# Side-chain substitutions in a minibinder against a Methanoregula PHP domain protein

The target is a PHP domain protein from Methanoregula.

Target sequence: MSRTGNEELDLWKFDMHVHSVYSGDSLNEPGMIADSFRKSGVLPIVCDHNTTAGSAAVSHDLRKIDPQIPEILAEEIMTRQGEVVGLFLSEMVPAYLDIRETMAIIHGQGGLVLFPHPFCSWRGSRLWEEYISEIIRGIDIVEGFNGRVIHAGENAAAREFAGRYDKPISVGSDSHRPQDLGRYWLELEPFSTPKELMKALRAGTVRYPVLERFPEEE

Starting binder sequence: RLSPKQLARARAHLRRDARNYRKYNGGDSDDEFTEYFRDRYRYKFQDLFEDGDLTEEEFERLFREVL

The predicted pose of the binder on its target:
Amino acid sequence: MSRTGNEELDLWKFDMHVHSVYSGDSLNEPGMIADSFRKSGVLPIVCDHNTTAGSAAVSHDLRKIDPQIPEILAEEIMTRQGEVVGLFLSEMVPAYLDIRETMAIIHGQGGLVLFPHPFCSWRGSRLWEEYISEIIRGIDIVEGFNGRVIHAGENAAAREFAGRYDKPISVGSDSHRPQDLGRYWLELEPFSTPKELMKALRAGTVRYPVLERFPEEE
Amino acid sequence: RLSPKQLARARAHLRRDARNYRKYNGGDSDDEFTEYFRDRYRYKFQDLFEDGDLTEEEFERLFREVL
């Protein structure tokens, strides 16, 4: 029978932006990423540069720990106008296409477009700004906190952008080093499909501990 | 320092990325391509430099082997 008492929320912790050794610039072996989840309870979504191979490898290891964890193939894809992340992919998306074509391919696979670190000044060009009216409807999620964004105000600008266009926000470490695994997360109701993720991101139960512990002015 | 296996992975990724870039951006001269790609990857590898896992000399050698 059910118990009464405090409201019980079955929220999972997610780091929605992790890189493995398949990105070439990361030291995170798949086993290290899976071990981080076992120790911290922070479920990583791996989105290596221009490949889904890392997410596939890590998903295999995660499912050994908990078979209920869905396989989520993801990729951080360079386009001519900047980077986008494809979530829930069925196959790798080619790099260096026009951003509009890239988003169409992602959606054609039934995936979601996550727009990473949109105002990070050290990462280069913001050519996407010239195309905002054409691409905004194709953006499903905006990264409202990225752990490698080091200049004050740039994460806050991402959240302000998301609010302007009524987009839900994600949290990602952008981890390339083992010591950064499990450090940043958001809390969501469990999901296994794109529709469930979007519902979870817009639910009143979503939590952002990172925004309480790491104010933008630090 | 990066192990030989870690360096081999970085090299393979860089070689694949360079091939993909040229496939869809064939208008750039070889010099423009090389400068853009080197600058971009210097920032992407910043944690490796900061932690002492990659030296400037190793980075430049890696790029010569690929580009």

All structures and binding outcomes described here are computational predictions, and none has been measured.

Step 1. K44R changes Lys44 in the binder's second helix, which hydrogen bonds to target His49. The variant is predicted to bind better and becomes the parent sequence. Arg44 keeps that bond, packs against target Asp25 and His49, and forms a salt bridge with target Glu83. Its longer reach and broad guanidinium group probably suit this acidic patch.

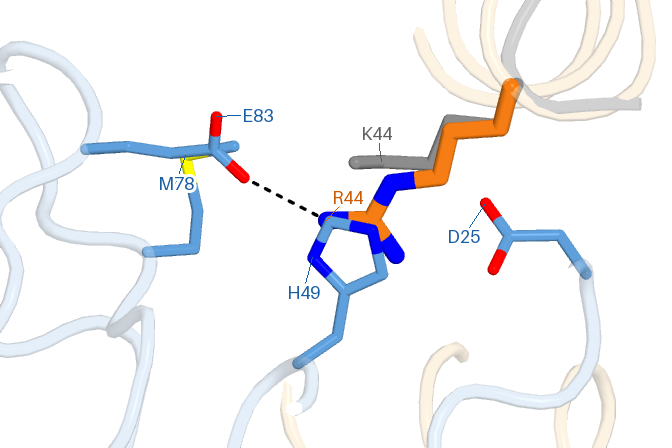
K44R beside target Asp25, His49, Met78 and Glu83, with the old side chain gray, the new one orange and target residues blue. Dashes in these pictures mark polar contacts in a single prediction; the text counts only contacts that most of the models share.

Step 2. R44D, Q46L and L48V all fall in helix 2. Arg44 sits among target Asp25, His49 and Glu83, while Gln46 rests on target Trp122 and Leu48 on target Leu27. Predicted binding is far worse, so the parent sequence stays. The binder shifts, Leu46 finds no steady partner, and Val48 lies against target His176 and Arg177. Asp44 pairs with target Arg148 but also brings its negative charge close to target Asp25, a plausible cost among several changes.

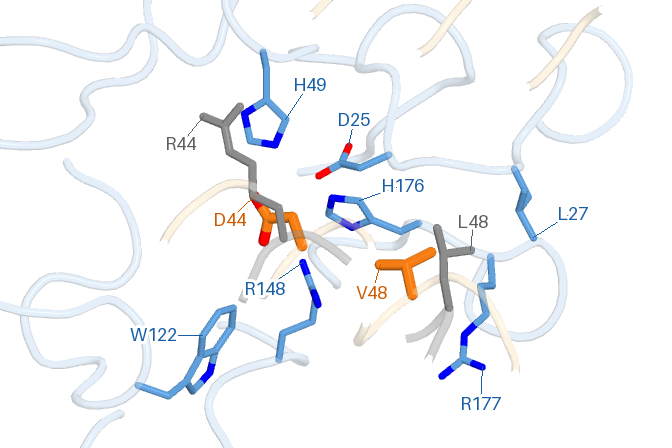
R44D and L48V with target Asp25, Leu27, His49, Arg148, His176 and Arg177.

Step 3. N25V replaces a helix 1 residue that grazes target Arg80 and Tyr96. It comes with R40H, where the arginine packs on target Met78 and Tyr96 and hydrogen bonds to the latter, and Y43E, where the tyrosine lies on target Trp122 and Arg123. Predicted binding is about the same, and none is kept. Val25 packs on target Tyr96, while His40 and Glu43 hardly reach the target. Either the lost contacts matter little or the new packing offsets them.

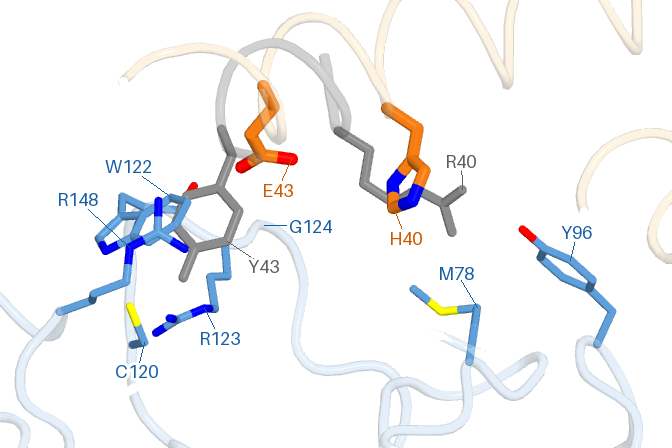
Y43E and R40H with target Met78, Tyr96, Trp122 and Arg123.

Step 4. Q6E alters a helix 1 glutamine that brushes target Leu27, R44K restores the lysine beside target Asp25, His49 and Glu83, and F45Y adds a hydroxyl to the ring on target Asp25. This combination is predicted to bind far worse and is dropped. The model gives no reliable placement of the binder, so contacts cannot explain the result. Step 1 suggests that losing Arg44 contributes.

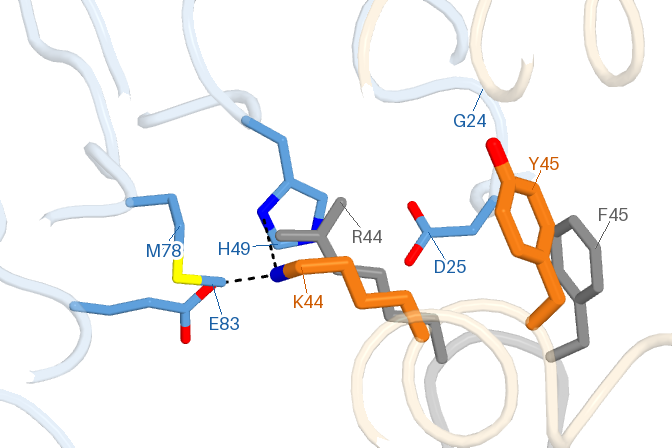
R44K and F45Y with target Gly24, Asp25, His49 and Glu83.

Step 5. R9F replaces a helix 1 arginine that packs on target Val21 and pairs with target Glu29. D47E lengthens a helix 2 aspartate that pairs with target Arg148, touches target Arg177 and lies near the like-charged target Asp180. The pair is predicted to bind better, and both join the parent sequence. Phe9 covers target Val21 and Tyr22, while Glu47 keeps the salt bridge without crowding target Asp180. Binder Lys5 takes over the pairing with target Glu29, and binder Leu2 and Gln6 engage target Leu27. Added nonpolar packing and reduced repulsion could both help.

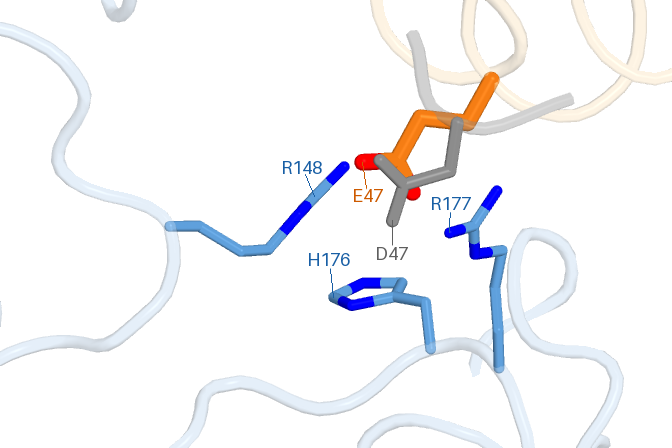
D47E with target Arg148, His176 and Arg177.

Step 6. F37Y, R40M and E47A change three helix 2 residues. Phe37 just reaches target Tyr96, Arg40 packs and hydrogen bonds there, and Glu47 pairs with target Arg148. Binding is predicted to be far worse, and the set is discarded. Tyr37 packs on target Tyr96, Met40 turns to target Arg123, and Ala47 makes a backbone hydrogen bond to target Arg177. The salt bridge at position 47 is gone, as is the one from binder Lys5 to target Glu29. These losses may matter, but no substitution can be singled out.

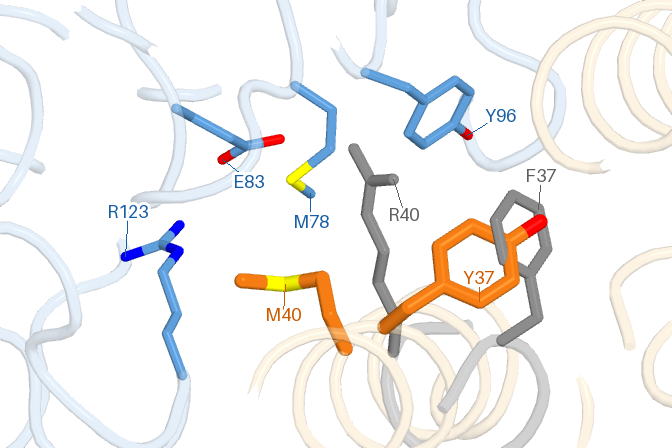
R40M and F37Y with target Met78, Tyr96 and Arg123, the old binder overlaid on the new pose.

Step 7. D17Y acts alone on a helix 1 aspartate that packs against and hydrogen bonds to target Tyr96. It is predicted to bind far worse and is not kept. Tyr17 only skims that residue, and binder Arg40 loses its hold on it too. New contacts from binder Arg44 and Phe45 do not compensate. The site seems to suit a short polar side chain better than a bulky ring.

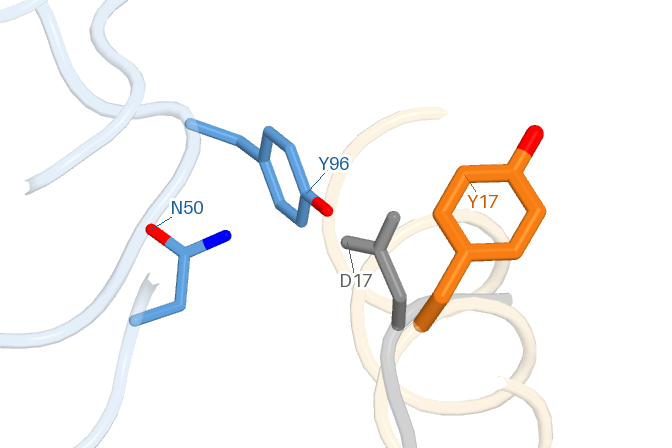
D17Y with target Asn50 and Tyr96.

Step 8. F9R returns arginine in place of the ring on target Val21 and Tyr22, A10Q enlarges a helix 1 alanine lying on target Gly24, and E47R reverses the charge facing target Arg148. The prediction is for far worse binding, leaving the parent sequence unchanged. The binder shifts, with Arg9 pairing with target Glu29 in place of binder Lys5, and Gln10 bonding to the backbone of target Gly24 and Asp25. Arg47 sits close to target Arg148, and turning attraction into repulsion is a likely part of the cost.

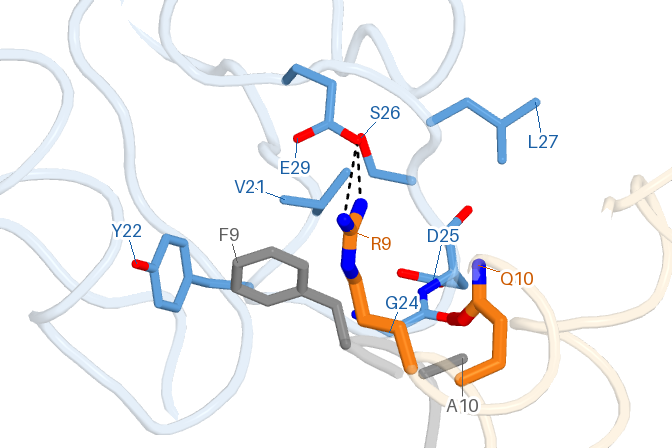
A10Q and F9R with target Val21, Tyr22, Gly24, Asp25 and Glu29.

Step 9. S3D changes an N-terminal loop serine that lightly touches target Glu29, and F37Y again adds a hydroxyl at the edge of target Tyr96. The variant is predicted to bind far worse and is set aside. Asp3 makes no lasting contact. Tyr37 packs on and hydrogen bonds to target Tyr96, but binder Arg40 loses its bond there. The links from binder Tyr24 to target Arg80 and binder Lys5 to target Glu29 also break. Both variants with Tyr37 fare badly, which casts suspicion on it, though it is never tested alone.

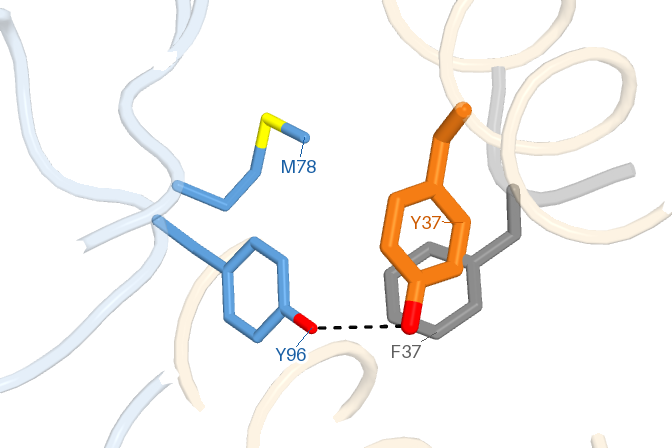
F37Y with target Met78 and Tyr96, the old binder overlaid on the new pose.

Step 10. Q6H replaces a glutamine bonded to the backbone of target Leu27. H13A trims a helix 1 histidine that bonds to the backbone of target Tyr22 and Ser23 and packs on target Ser23, Gly24 and His49. R40E reverses the charge of the arginine on target Tyr96. Together they are predicted to bind better, and all three enter the parent sequence. His6 packs on target Leu27 and hydrogen bonds to target Glu29, while Ala13 and Glu40 make only glancing contact. Binder Asp17 loses its hydrogen bond to target Tyr96 but packs on target Asn50, and binder Arg16 now engages target Asn50 and the backbone of target His49. Removing the bulk of His13 may let helix 1 settle against this loop, although the credit cannot be divided.

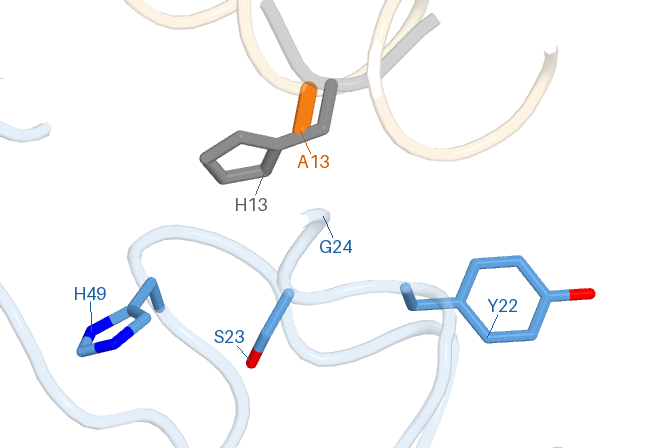
H13A with target Tyr22, Ser23, Gly24 and His49.

Step 11. L2R changes a loop leucine that grazes target Leu27, N20A shortens a helix 1 asparagine resting on target Tyr96, and R61E alters a helix 3 residue with no steady target contact. Predicted binding becomes far worse, so the parent sequence stands. Ala20 only brushes target Ala95 and Tyr96, and neither Arg2 nor Glu61 holds on to the target. These small contact changes do not explain so large a drop.

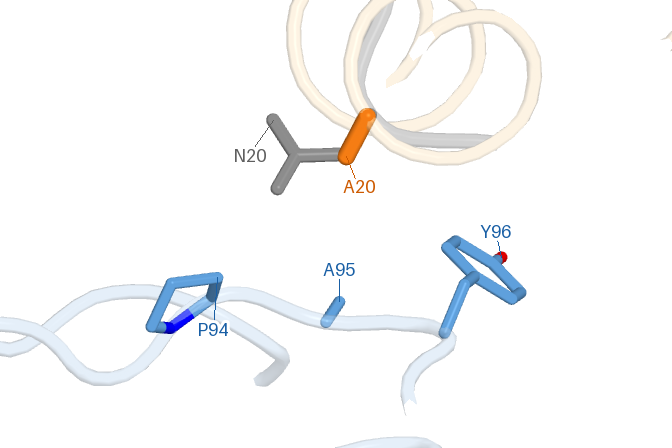
N20A with target Pro94, Ala95 and Tyr96.

Step 12. N20A again trims the asparagine on target Tyr96, now with Y43E and E56R. Tyr43 packs on target Trp122 and Arg123 and bonds to their backbone, while Glu56 in helix 3 has no steady partner on the target. Predicted binding is essentially unchanged, and none is adopted. Ala20 and Glu43 scarcely touch the target, and Arg56 stays clear. Since Ala20 is tolerated here, the drop in step 11 more likely involves L2R, R61E or that particular combination.

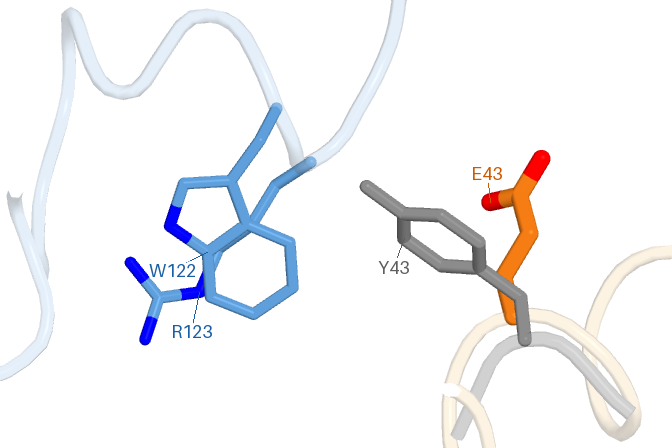
Y43E with target Trp122 and Arg123.

Step 13. N25F replaces an asparagine that, in the present parent sequence, hydrogen bonds to target Arg80 and the backbone of target Tyr96. The variant is predicted to bind about equally well, and Asn25 stays. Phe25 packs on both target residues, and binder Tyr24 gains contact with target Tyr96. Packing appears to substitute evenly for hydrogen bonding here.

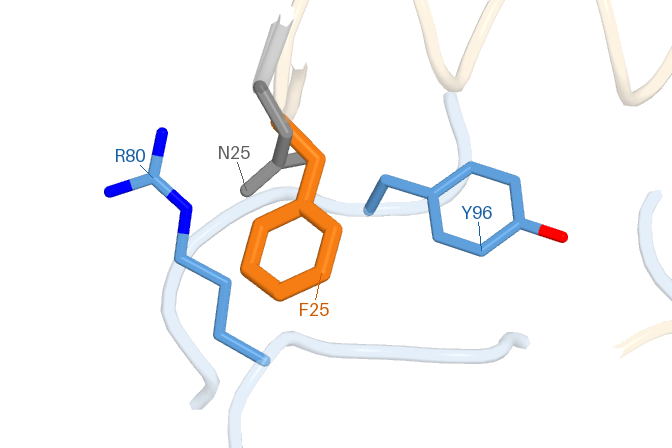
N25F with target Arg80 and Tyr96.

Step 14. F9D, R16K and Y21F all lie in helix 1. Phe9 covers target Val21 and Tyr22, Arg16 bonds to the backbone of target His49 and Asn50 and packs on target Asn50 and Thr51, and Tyr21 rests on target Tyr96. The trio is predicted to bind far worse and is dropped. Phe21 preserves its packing, but Asp9 touches only target Val21, and Lys16 loses the backbone bonds. Positions 9 and 16 are the likelier causes, since aspartate covers little nonpolar surface and lysine lacks arginine's spread of hydrogen bond donors.

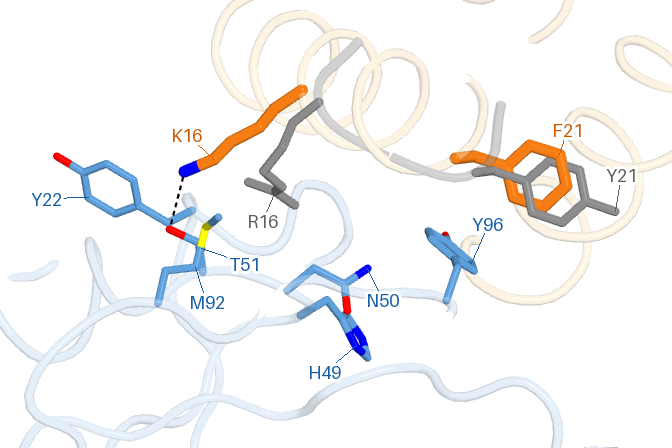
R16K and Y21F with target His49, Asn50, Thr51 and Tyr96.

Step 15. K5W replaces the helix 1 lysine paired with target Glu29, A10G removes a methyl group that skims target Gly24, and R44K changes the arginine packed on target Asp25 and His49. Binding is predicted to be worse, and the parent sequence is retained. Trp5 packs on target Val21 and Glu29 but cannot form the salt bridge, while Gly10 and Lys44 keep similar contacts. The lost charge pair, glycine's weak helix propensity and the reversal of step 1 could each contribute.

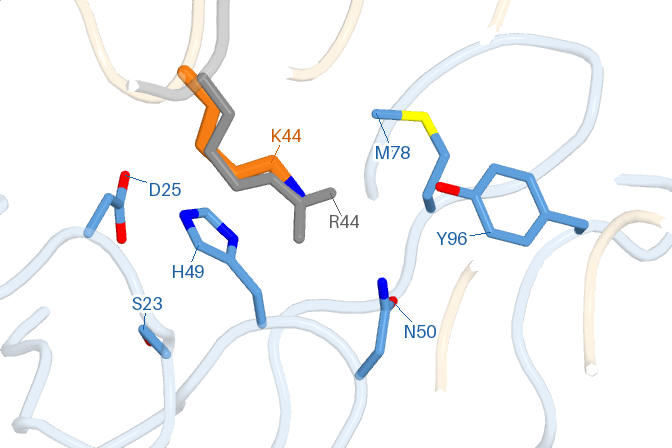
R44K with target Ser23, Asp25, His49 and Asn50.

Step 16. Y43E, by itself, removes the ring that packs on target Trp122 and Arg123 and bonds to their backbone. Predicted binding stays about level, and Tyr43 remains. Glu43 has no steady contact with the target. In line with steps 3 and 12, the tyrosine's contacts appear to add little.

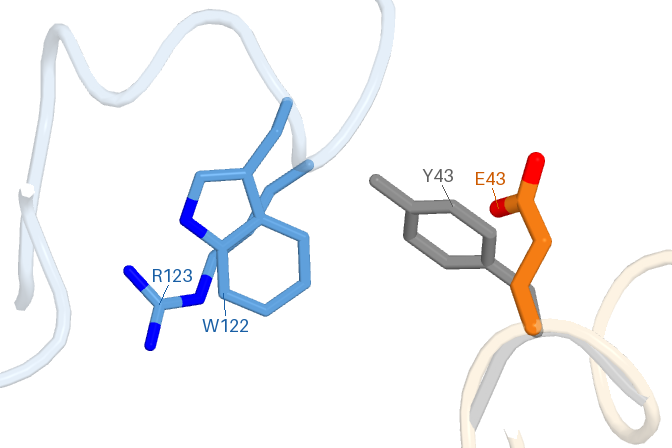
Y43E with target Trp122 and Arg123.

Step 17. F9Y adds a hydroxyl to the ring on target Val21 and Tyr22. There is no clear change in predicted binding, so Phe9 stays. Tyr9 packs on the same residues, suggesting that the ring is what counts. Binder Tyr43 lets go of target Trp122 and Arg123, again without apparent cost.

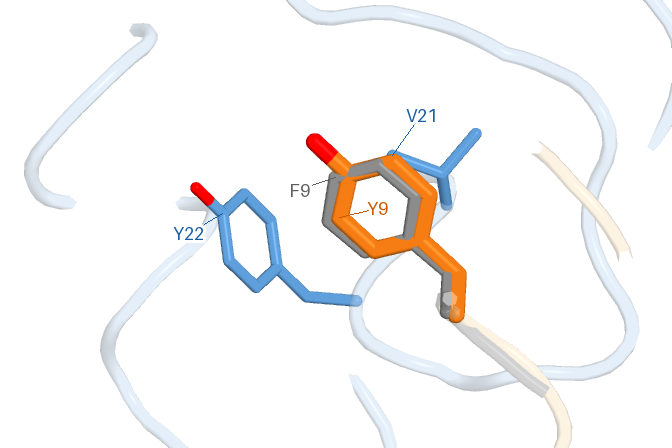
F9Y with target Val21 and Tyr22.

The best design is the parent sequence from step 10, carrying Q6H, R9F, H13A, R40E, K44R and D47E. It has a confidently modelled interface and is predicted to bind far better than the starting design.

Final binder sequence: RLSPKHLAFARAALRRDARNYRKYNGGDSDDEFTEYFRDEYRYRFQELFEDGDLTEEEFERLFREVL

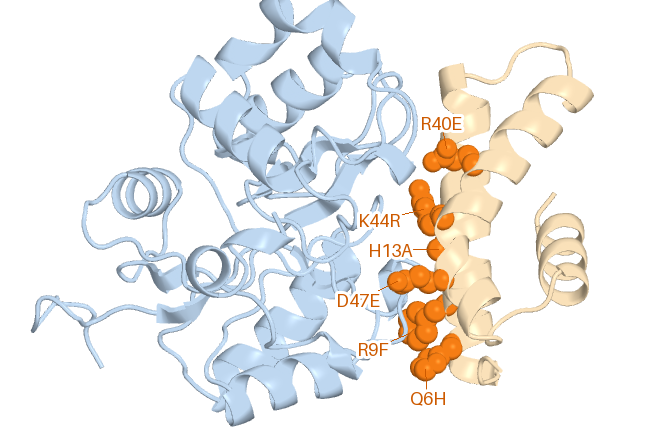
The final complex, with the target pale blue, the binder pale orange and side chains that differ from the start as orange spheres.

For this target, the predictions favor an interface carried by the first two helices. In helix 1, they favor an aromatic ring at position 9 over target Val21 and Tyr22, Arg16 against the backbone of target His49 and Asn50, and a short polar Asp17 by target Asn50 and Tyr96. Lys5 and His6 supply partners for target Glu29, and a small residue at position 13 is compatible with better predicted binding. In helix 2, they favor arginine at position 44 beside target Asp25 and His49, and glutamate at position 47 facing target Arg148. Only positions 17 and 44 have a gain or loss traced to a single substitution, so the other preferences are less certain.

Binder positions 25 and 43 tolerate quite different side chains, and position 20 appears to accept alanine. The predictions argue against a bulky ring at position 17 and, on evidence from combined substitutions, against an acid at 9 or 44, loss of the acid at 47, and tyrosine at 37.